# Reshaping an antibody interface against an anti-sigma factor antagonist

A methionine projects from a helix of the target, an anti-sigma factor antagonist from Bacteroidaceae, and meets both chains of an antibody Fv. Every structure and binding effect described here is computed, not measured.

Target sequence: MNVAIIQNGEETVAKVDGRLDTLSATELGDSLSAYTCTPQINLVLDCSGLEYISSAGLRILLMLHKSIVSKKGKFILRHLNPEVKSVFDMTGFSQILTLE

Starting design: VH: QVQLQQSDAELVKPGASVKISCKASGYTFTSYHMHWAKQKPEQGLEWIGYINPSNGKTKYNEKFKGKATLTADKSSSTAYMQLNSLTSEDSAVYFCKRPSPEHWGQGTTLTVSS VL: DIQMTQSPASLSVSVGETVTITCRASENIDILLAWYQQKQGKSPQLLVYAEEELADGVPSRFSGSGSGTQYSLKINSLQSEDFGSYYCQHTSRLPQTFGGGTRLEIK

Here is the predicted structure of the unmutated complex.
Amino acid sequence: MNVAIIQNGEETVAKVDGRLDTLSATELGDSLSAYTCTPQINLVLDCSGLEYISSAGLRILLMLHKSIVSKKGKFILRHLNPEVKSVFDMTGFSQILTLE
Amino acid sequence: QVQLQQSDAELVKPGASVKISCKASGYTFTSYHMHWAKQKPEQGLEWIGYINPSNGKTKYNEKFKGKATLTADKSSSTAYMQLNSLTSEDSAVYFCKRPSPEHWGQGTTLTVSS
Amino acid sequence: DIQMTQSPASLSVSVGETVTITCRASENIDILLAWYQQKQGKSPQLLVYAEEELADGVPSRFSGSGSGTQYSLKINSLQSEDFGSYYCQHTSRLPQTFGGGTRLEIK
């Protein structure tokens, strides 16, 4: 999985490509740790290249969400393809995370 | 307001086929998969499969492959489940369901009787 | 397929008591578990998803817990409207299988 991070105005945008599974979930968490510790961060995941997500991937996203929200930040996922979005829908994560 | 309105109860003979409908309203039909479940009296629920209404792609529980065929009509916002070669084991209540936020149809009772 | 073993199969309790229903998965489902309530002749209604998240409108006397393969639904201070059937369901992968159900009856 590849992660590219850019600033876009007030948004920190992390573009994620490939599969979010057990190994890559750890890599994503590590890549974003500095941003999740930042108070009031506005973090966006651009998921347009995300092809697959596992239960471990969902857990890391939940962890990131809780960490960011606890510091008064915003965590937004954008551009999920329909098949990946269906996993969020089936598990109820669509009700926890902000999907745009 | 989200609603899933299913077709009326069916009484059919063994060997026949039936097509159950699920008409969606109150949301963008093509934005969510439509799931189907079977419930026999005093039994648990069984997941049958889903359809993506935007492109017609399906996933099935292996147990129901060949028994159930899922389709969707975008123009009428209606999902369909056809059940073939009916036997008494197919007698059940069938539900359509949209996941998260979750909404269920009211159920369609199918009775297969000689 | 992941098999879900739910217990007890039935339970007779009085209003005001606390009830715990358990569900065991044949493999790790990573908190991807839902609980449903179903009244006689009605559609199932979601109570809990993702292990501990309450669905909208569900009273706080309901709570979910667990991890790995072991999960529980707890109903504190049971009310008369809580009688009915309860099902767990994993959402970890396809097919999404249900537990066998627990029928909760008034004593």

Binder residues carry H: (heavy) or L: (light), and target residues have no prefix. Numbering runs sequentially along each chain, not by an antibody scheme.

The methionine, M90, lies against H:H35, L:T91, L:L94 and L:Q96. The light chain also covers a hydrophobic patch of L58, F93 and I96 and forms salt bridges with R59 and K66. The heavy chain faces the more polar E83, S86, D89 and Q95.

## Step 1: H:Y50F/H:S100G

What H:Y50F/H:S100G does, basically, is leave predicted binding about as it was. Removing the hydroxyls costs H:Y50 in CDR-H2 its hydrogen bond to E83, and H:S100 in CDR-H3 its bond to Q95. Glycine only grazes D89, but H:Y32 now rests there, perhaps compensating. The starting design stays.

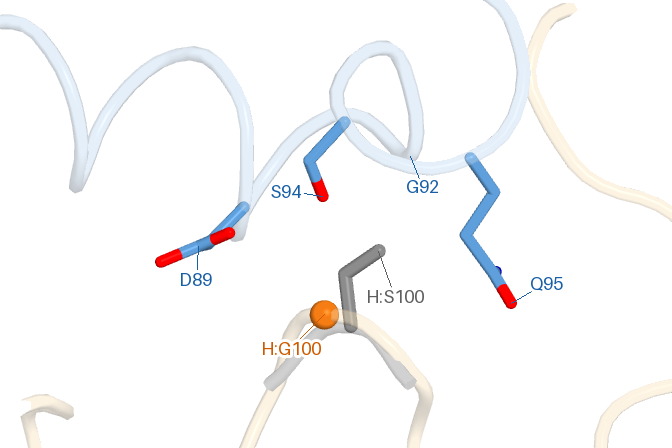
H:S100G near D89, S94 and Q95, with the old side chain gray, the new orange and target residues blue. In every panel, a dashed line is a polar contact in that particular model; a bond that most other predictions lack is treated as absent in the text.

## Step 2: L:I31M/L:L32R

So, L:I31M/L:L32R versus the best design so far: the variant is predicted to bind far more weakly. In CDR-L1, L:I31 only brushes L62, whereas L:L32 nestles among S55, L58, T91 and F93. The variant has no reliable pose, but burying arginine's charge in that largely nonpolar site is a plausible cause.

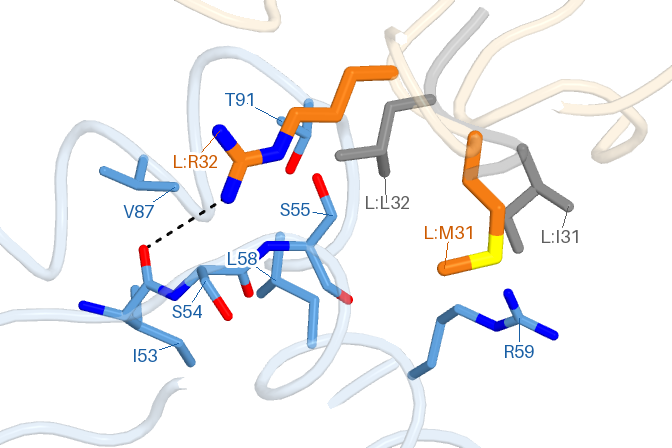
L:L32R and L:I31M beside S55, L58, R59 and T91.

## Step 3: H:Y50R/L:E53K

Engineered into the best design so far, H:Y50R/L:E53K roughly preserves modelled binding and is not kept. Arginine loses the E83 hydrogen bond without finding a steady partner, and H:H35 leaves M90. In CDR-L2, lysine lies against I96 as glutamate did, suggesting that this contact depends little on charge.

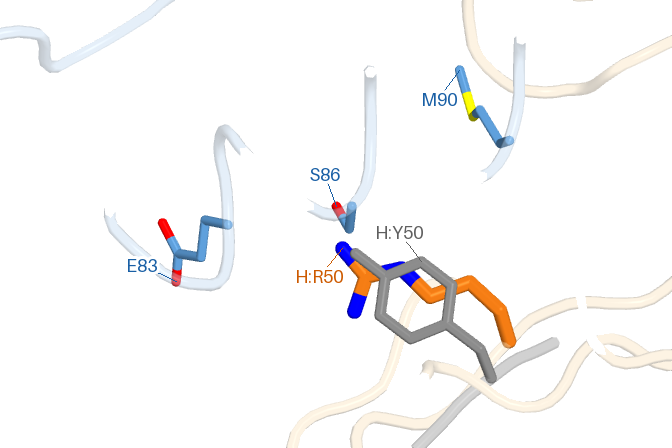
H:Y50R with E83, S86 and M90.

## Step 4: H:N52Y/L:Y49D

H:N52Y/L:Y49D leaves computed binding essentially unchanged and is set aside. H:N52 skims P82 and E83, and its replacement makes no lasting contact. Framework residue L:Y49 covers G92, Q95 and I96, a surface the shorter aspartate hardly reaches. New contacts may offset this: H:Y50 meets M90, and L:E53 forms a salt bridge with K66.

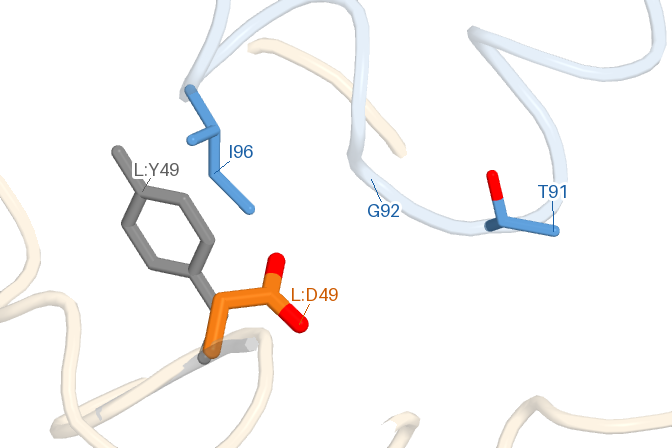
L:Y49D near T91, G92 and I96, with the old binder overlaid on the new pose.

## Step 5: L:T91I/L:L94T

Against the best design so far, L:T91I/L:L94T is predicted to bind much more weakly. Both original CDR-L3 residues flank M90, and L:T91 also touches the target's T91. The variant cannot be placed with confidence. A bulkier residue on one side and a shorter one on the other may spoil the fit around the methionine.

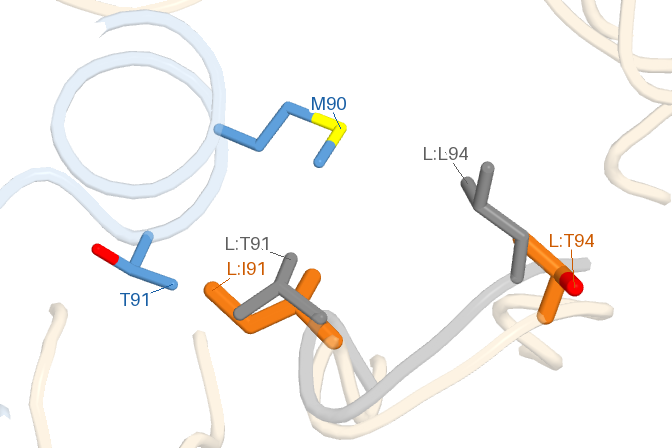
L:T91I and L:L94T around the target's M90 and T91.

## Step 6: H:H33K/L:D30P

Built into the best design so far, H:H33K/L:D30P loosens predicted binding. H:H33 in CDR-H1 rests on S86, while L:D30 hydrogen-bonds to S55 and pairs with the positive R59. No dependable pose emerges. Proline can supply neither polar interaction, though the lysine may share the blame.

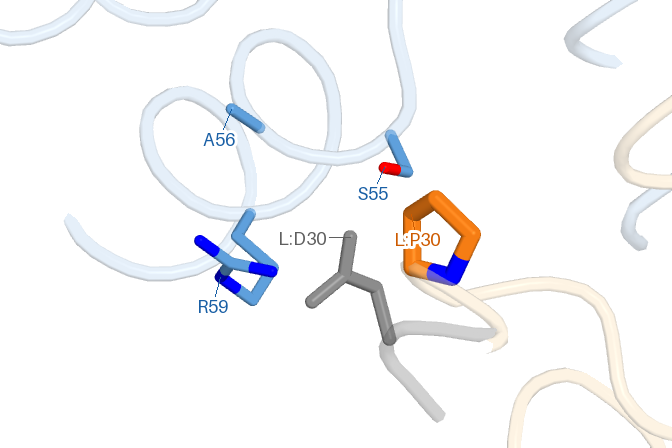
L:D30P near S55, A56 and R59, with the variant overlaid on the earlier pose.

## Step 7: H:H33N/H:P99I

What H:H33N/H:P99I does is reduce expected binding. It replaces the histidine against S86 and the CDR-H3 proline against D89, leaving the pose uncertain. Proline restricts the backbone, so its loss may unsettle the loop, but the two effects cannot be separated.

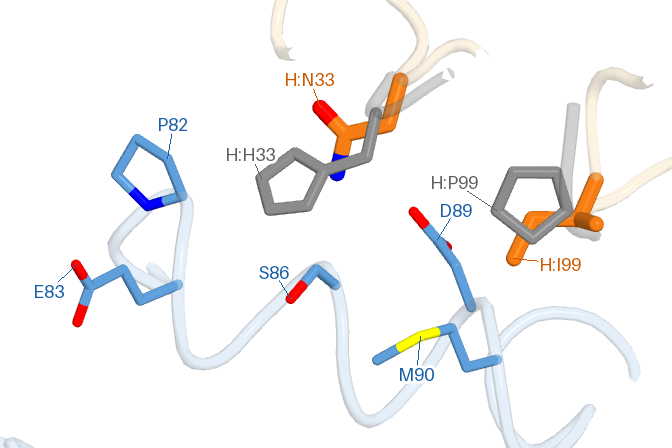
H:P99I and H:H33N facing E83, S86, D89 and M90.

## Step 8: H:H35D/L:L94M

So, H:H35D/L:L94M versus the best design so far: the variant is modelled to bind more weakly. Both original side chains touch M90, and the new contacts are unresolved. A charged aspartate is probably a poor neighbour for methionine, and a flexible replacement for leucine may fit less snugly.

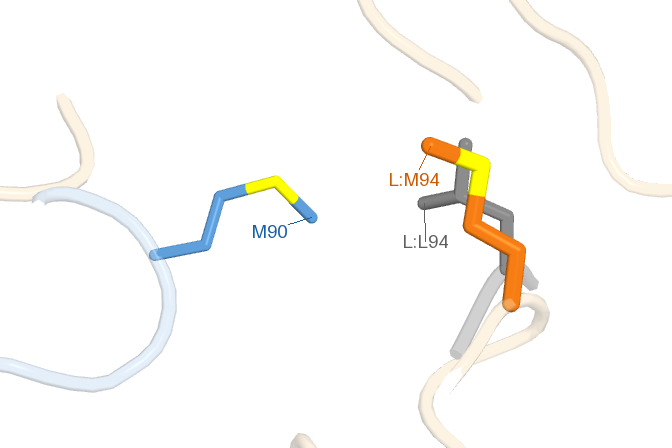
L:L94M beside M90.

## Step 9: H:Y32F/L:D30L

Introduced into the best design so far, H:Y32F/L:D30L weakens computed binding. H:Y32 only grazes K85 and D89, whereas L:D30 holds S55 and R59 through bonds leucine cannot form. There is no trustworthy pose, but a second setback on removing this aspartate suggests its polar contacts matter.

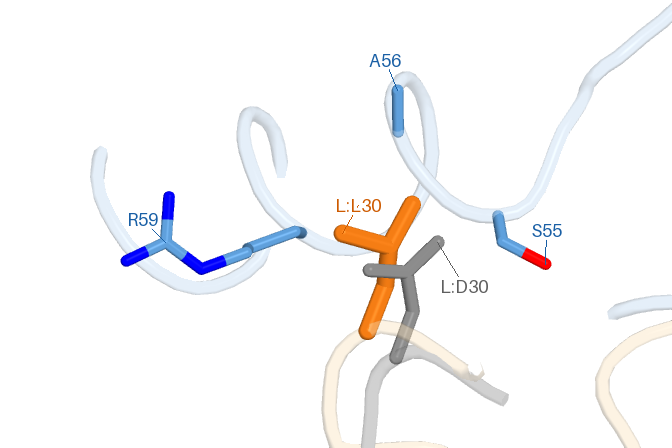
L:D30L with S55, A56 and R59.

## Step 10: H:Y50V/H:S100D

The effect of H:Y50V/H:S100D is a sharp fall in predicted binding. The original residues bond to E83 and Q95, and the variant finds no clear pose. Losing both bonds is tolerated in step 1, so the newcomers are the likelier problem. Aspartate, for example, would put a negative charge beside D89.

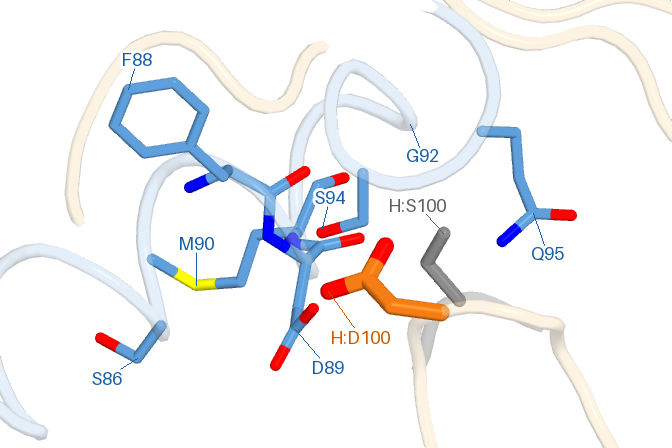
H:S100D near D89, S94 and Q95, with the variant superimposed on the earlier pose.

## Step 11: H:Y50F/H:S100Y

Compared with the best design so far, H:Y50F/H:S100Y is expected to bind far more weakly. It differs from step 1 only in having tyrosine instead of glycine at H:100, which singles out that residue. No reliable pose shows why, but the space serine occupies by D89 and Q95 is probably too small for a ring.

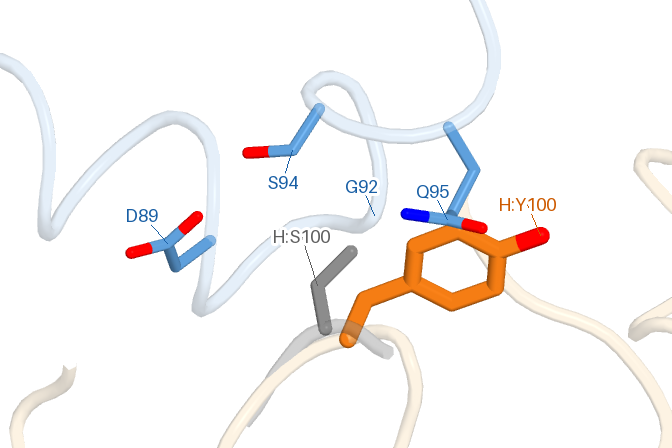
H:S100Y near D89, G92 and Q95, with the variant placed on the earlier pose.

## Step 12: H:S100N/L:A50F

Engineered into the best design so far, H:S100N/L:A50F greatly loosens modelled binding. Both substitutions enlarge small residues already touching the target, H:S100 at D89 and Q95, and L:A50 in CDR-L2 at F93. Crowding at either site is plausible, although the variant's placement is uncertain.

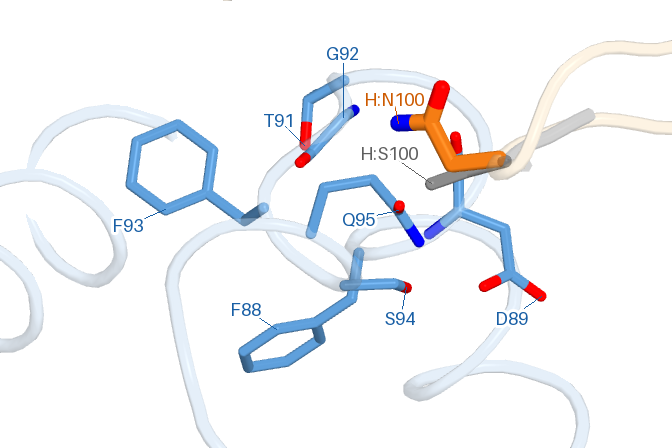
H:S100N near D89, F93 and Q95, with the variant overlaid on the earlier pose.

## Step 13: L:A50W/L:T91Q

What L:A50W/L:T91Q does is cut predicted binding steeply. Alanine against F93 becomes bulky tryptophan, and threonine against the target's M90 and T91 becomes longer glutamine. No convincing pose results, again consistent with too little room. The starting design remains the best so far.

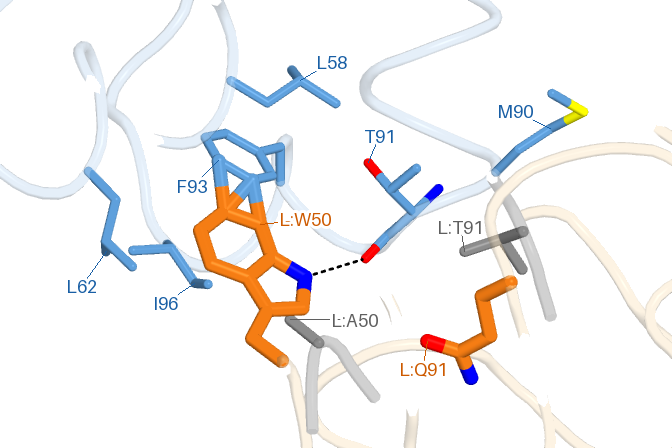
L:A50W and L:T91Q with M90, T91, F93 and I96.

## Step 14: L:I31F/L:E53Y

So, L:I31F/L:E53Y versus the best design so far: the variant is predicted to bind more tightly. Where isoleucine only brushed L62, phenylalanine lies against R59 and F93, while tyrosine keeps the contact with I96. Elsewhere, H:H33 gains a hydrogen bond to S86 and L:L32 loses touch with F93.

Aromatic rings offer broad faces to arginine and to nonpolar side chains, so either substitution may cover the edge of the patch better. Both are carried forward.

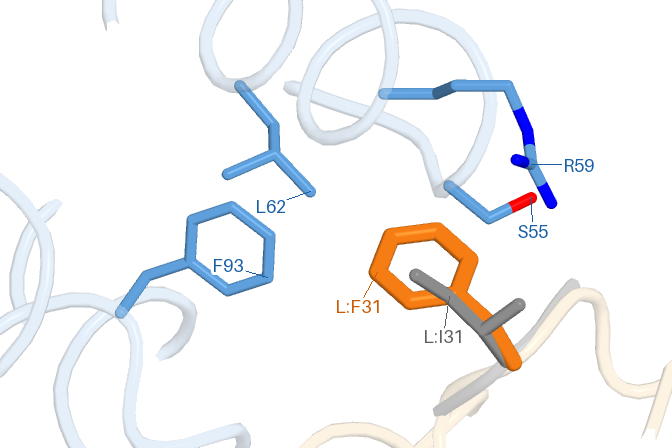
L:I31F among S55, R59, L62 and F93.

## Step 15: H:S31D/L:A55E

Added to the best design so far, H:S31D/L:A55E roughly preserves computed binding. Position H:31 only skims K85 with either side chain. In CDR-L2, L:A55 has no steady contact, but glutamate reaches Q95 and hydrogen-bonds to it. Meanwhile H:S100 loses its own bond to Q95 and L:Q96 leaves M90, so gains and losses may cancel. The pair is not kept.

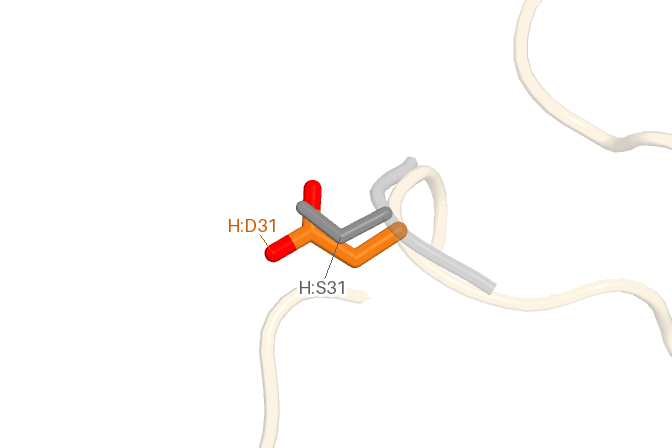
H:S31D, with no target residue close enough to be drawn.

## Step 16: L:E51A/L:A55E

What L:E51A/L:A55E does, basically, is boost predicted binding, and both substitutions are kept. L:E55 again takes over the Q95 hydrogen bond from H:S100, and H:H33 switches its bond from S86 to E83.

Since step 15 also contains L:A55E, the difference lies in adding L:E51A, omitting H:S31D, or both. Position L:51 has no steady target contact before or after, so contacts do not explain it. Removing a charge from this acidic loop may make the new glutamate easier to accommodate.

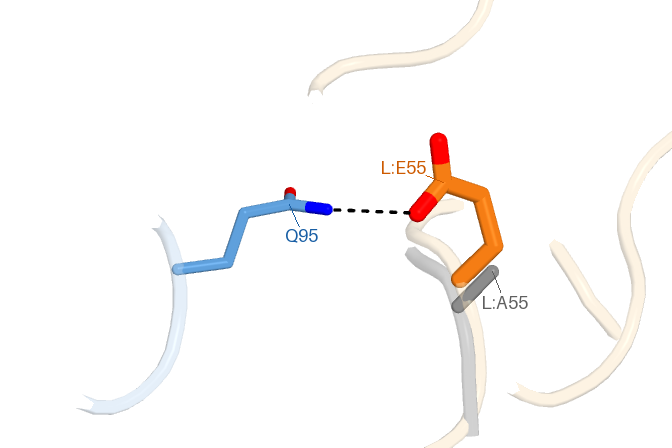
L:A55E beside Q95.

## The resulting design

The best design overall comes from step 16 and carries L:I31F/L:E51A/L:E53Y/L:A55E. It is predicted to bind far better than the start, with a confidently modelled interface in which L:F31 rests on R59 and L:L32 again touches F93.

Final design: VH: QVQLQQSDAELVKPGASVKISCKASGYTFTSYHMHWAKQKPEQGLEWIGYINPSNGKTKYNEKFKGKATLTADKSSSTAYMQLNSLTSEDSAVYFCKRPSPEHWGQGTTLTVSS VL: DIQMTQSPASLSVSVGETVTITCRASENIDFLLAWYQQKQGKSPQLLVYAAEYLEDGVPSRFSGSGSGTQYSLKINSLQSEDFGSYYCQHTSRLPQTFGGGTRLEIK

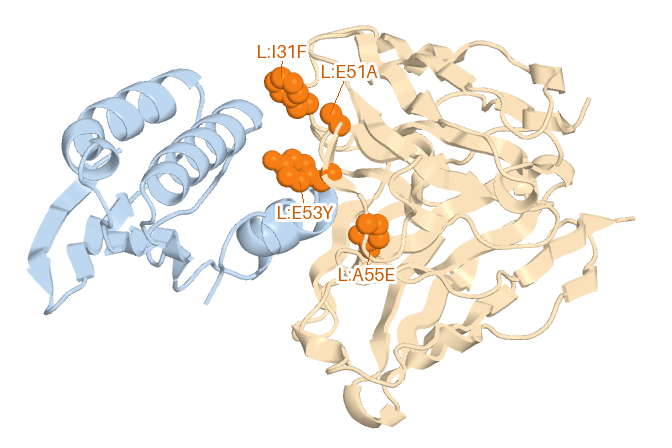
The final complex, with the target pale blue, the binder pale orange and side chains that differ from the start as orange spheres.

## What this target wants

The predictions favor keeping H:H35, L:T91 and L:L94 around M90, with nonpolar L:L32 on L58 and F93. At the polar margins, they favor acidic L:D30 facing S55 and R59, H:H33 by E83 and S86, and H:P99 against D89. Because substitutions come in pairs, most of these individual preferences are inferences.

Predicted gains come with aromatic residues at L:31 and L:53, over R59 and I96, and with a glutamate at L:55 reaching Q95 alongside alanine at L:51. Positions H:50 and L:49 tolerate some change.

The predictions disfavor enlarging the small residues at H:100, L:50 and L:91, burying charge at L:32, and placing an acid against D89 or M90.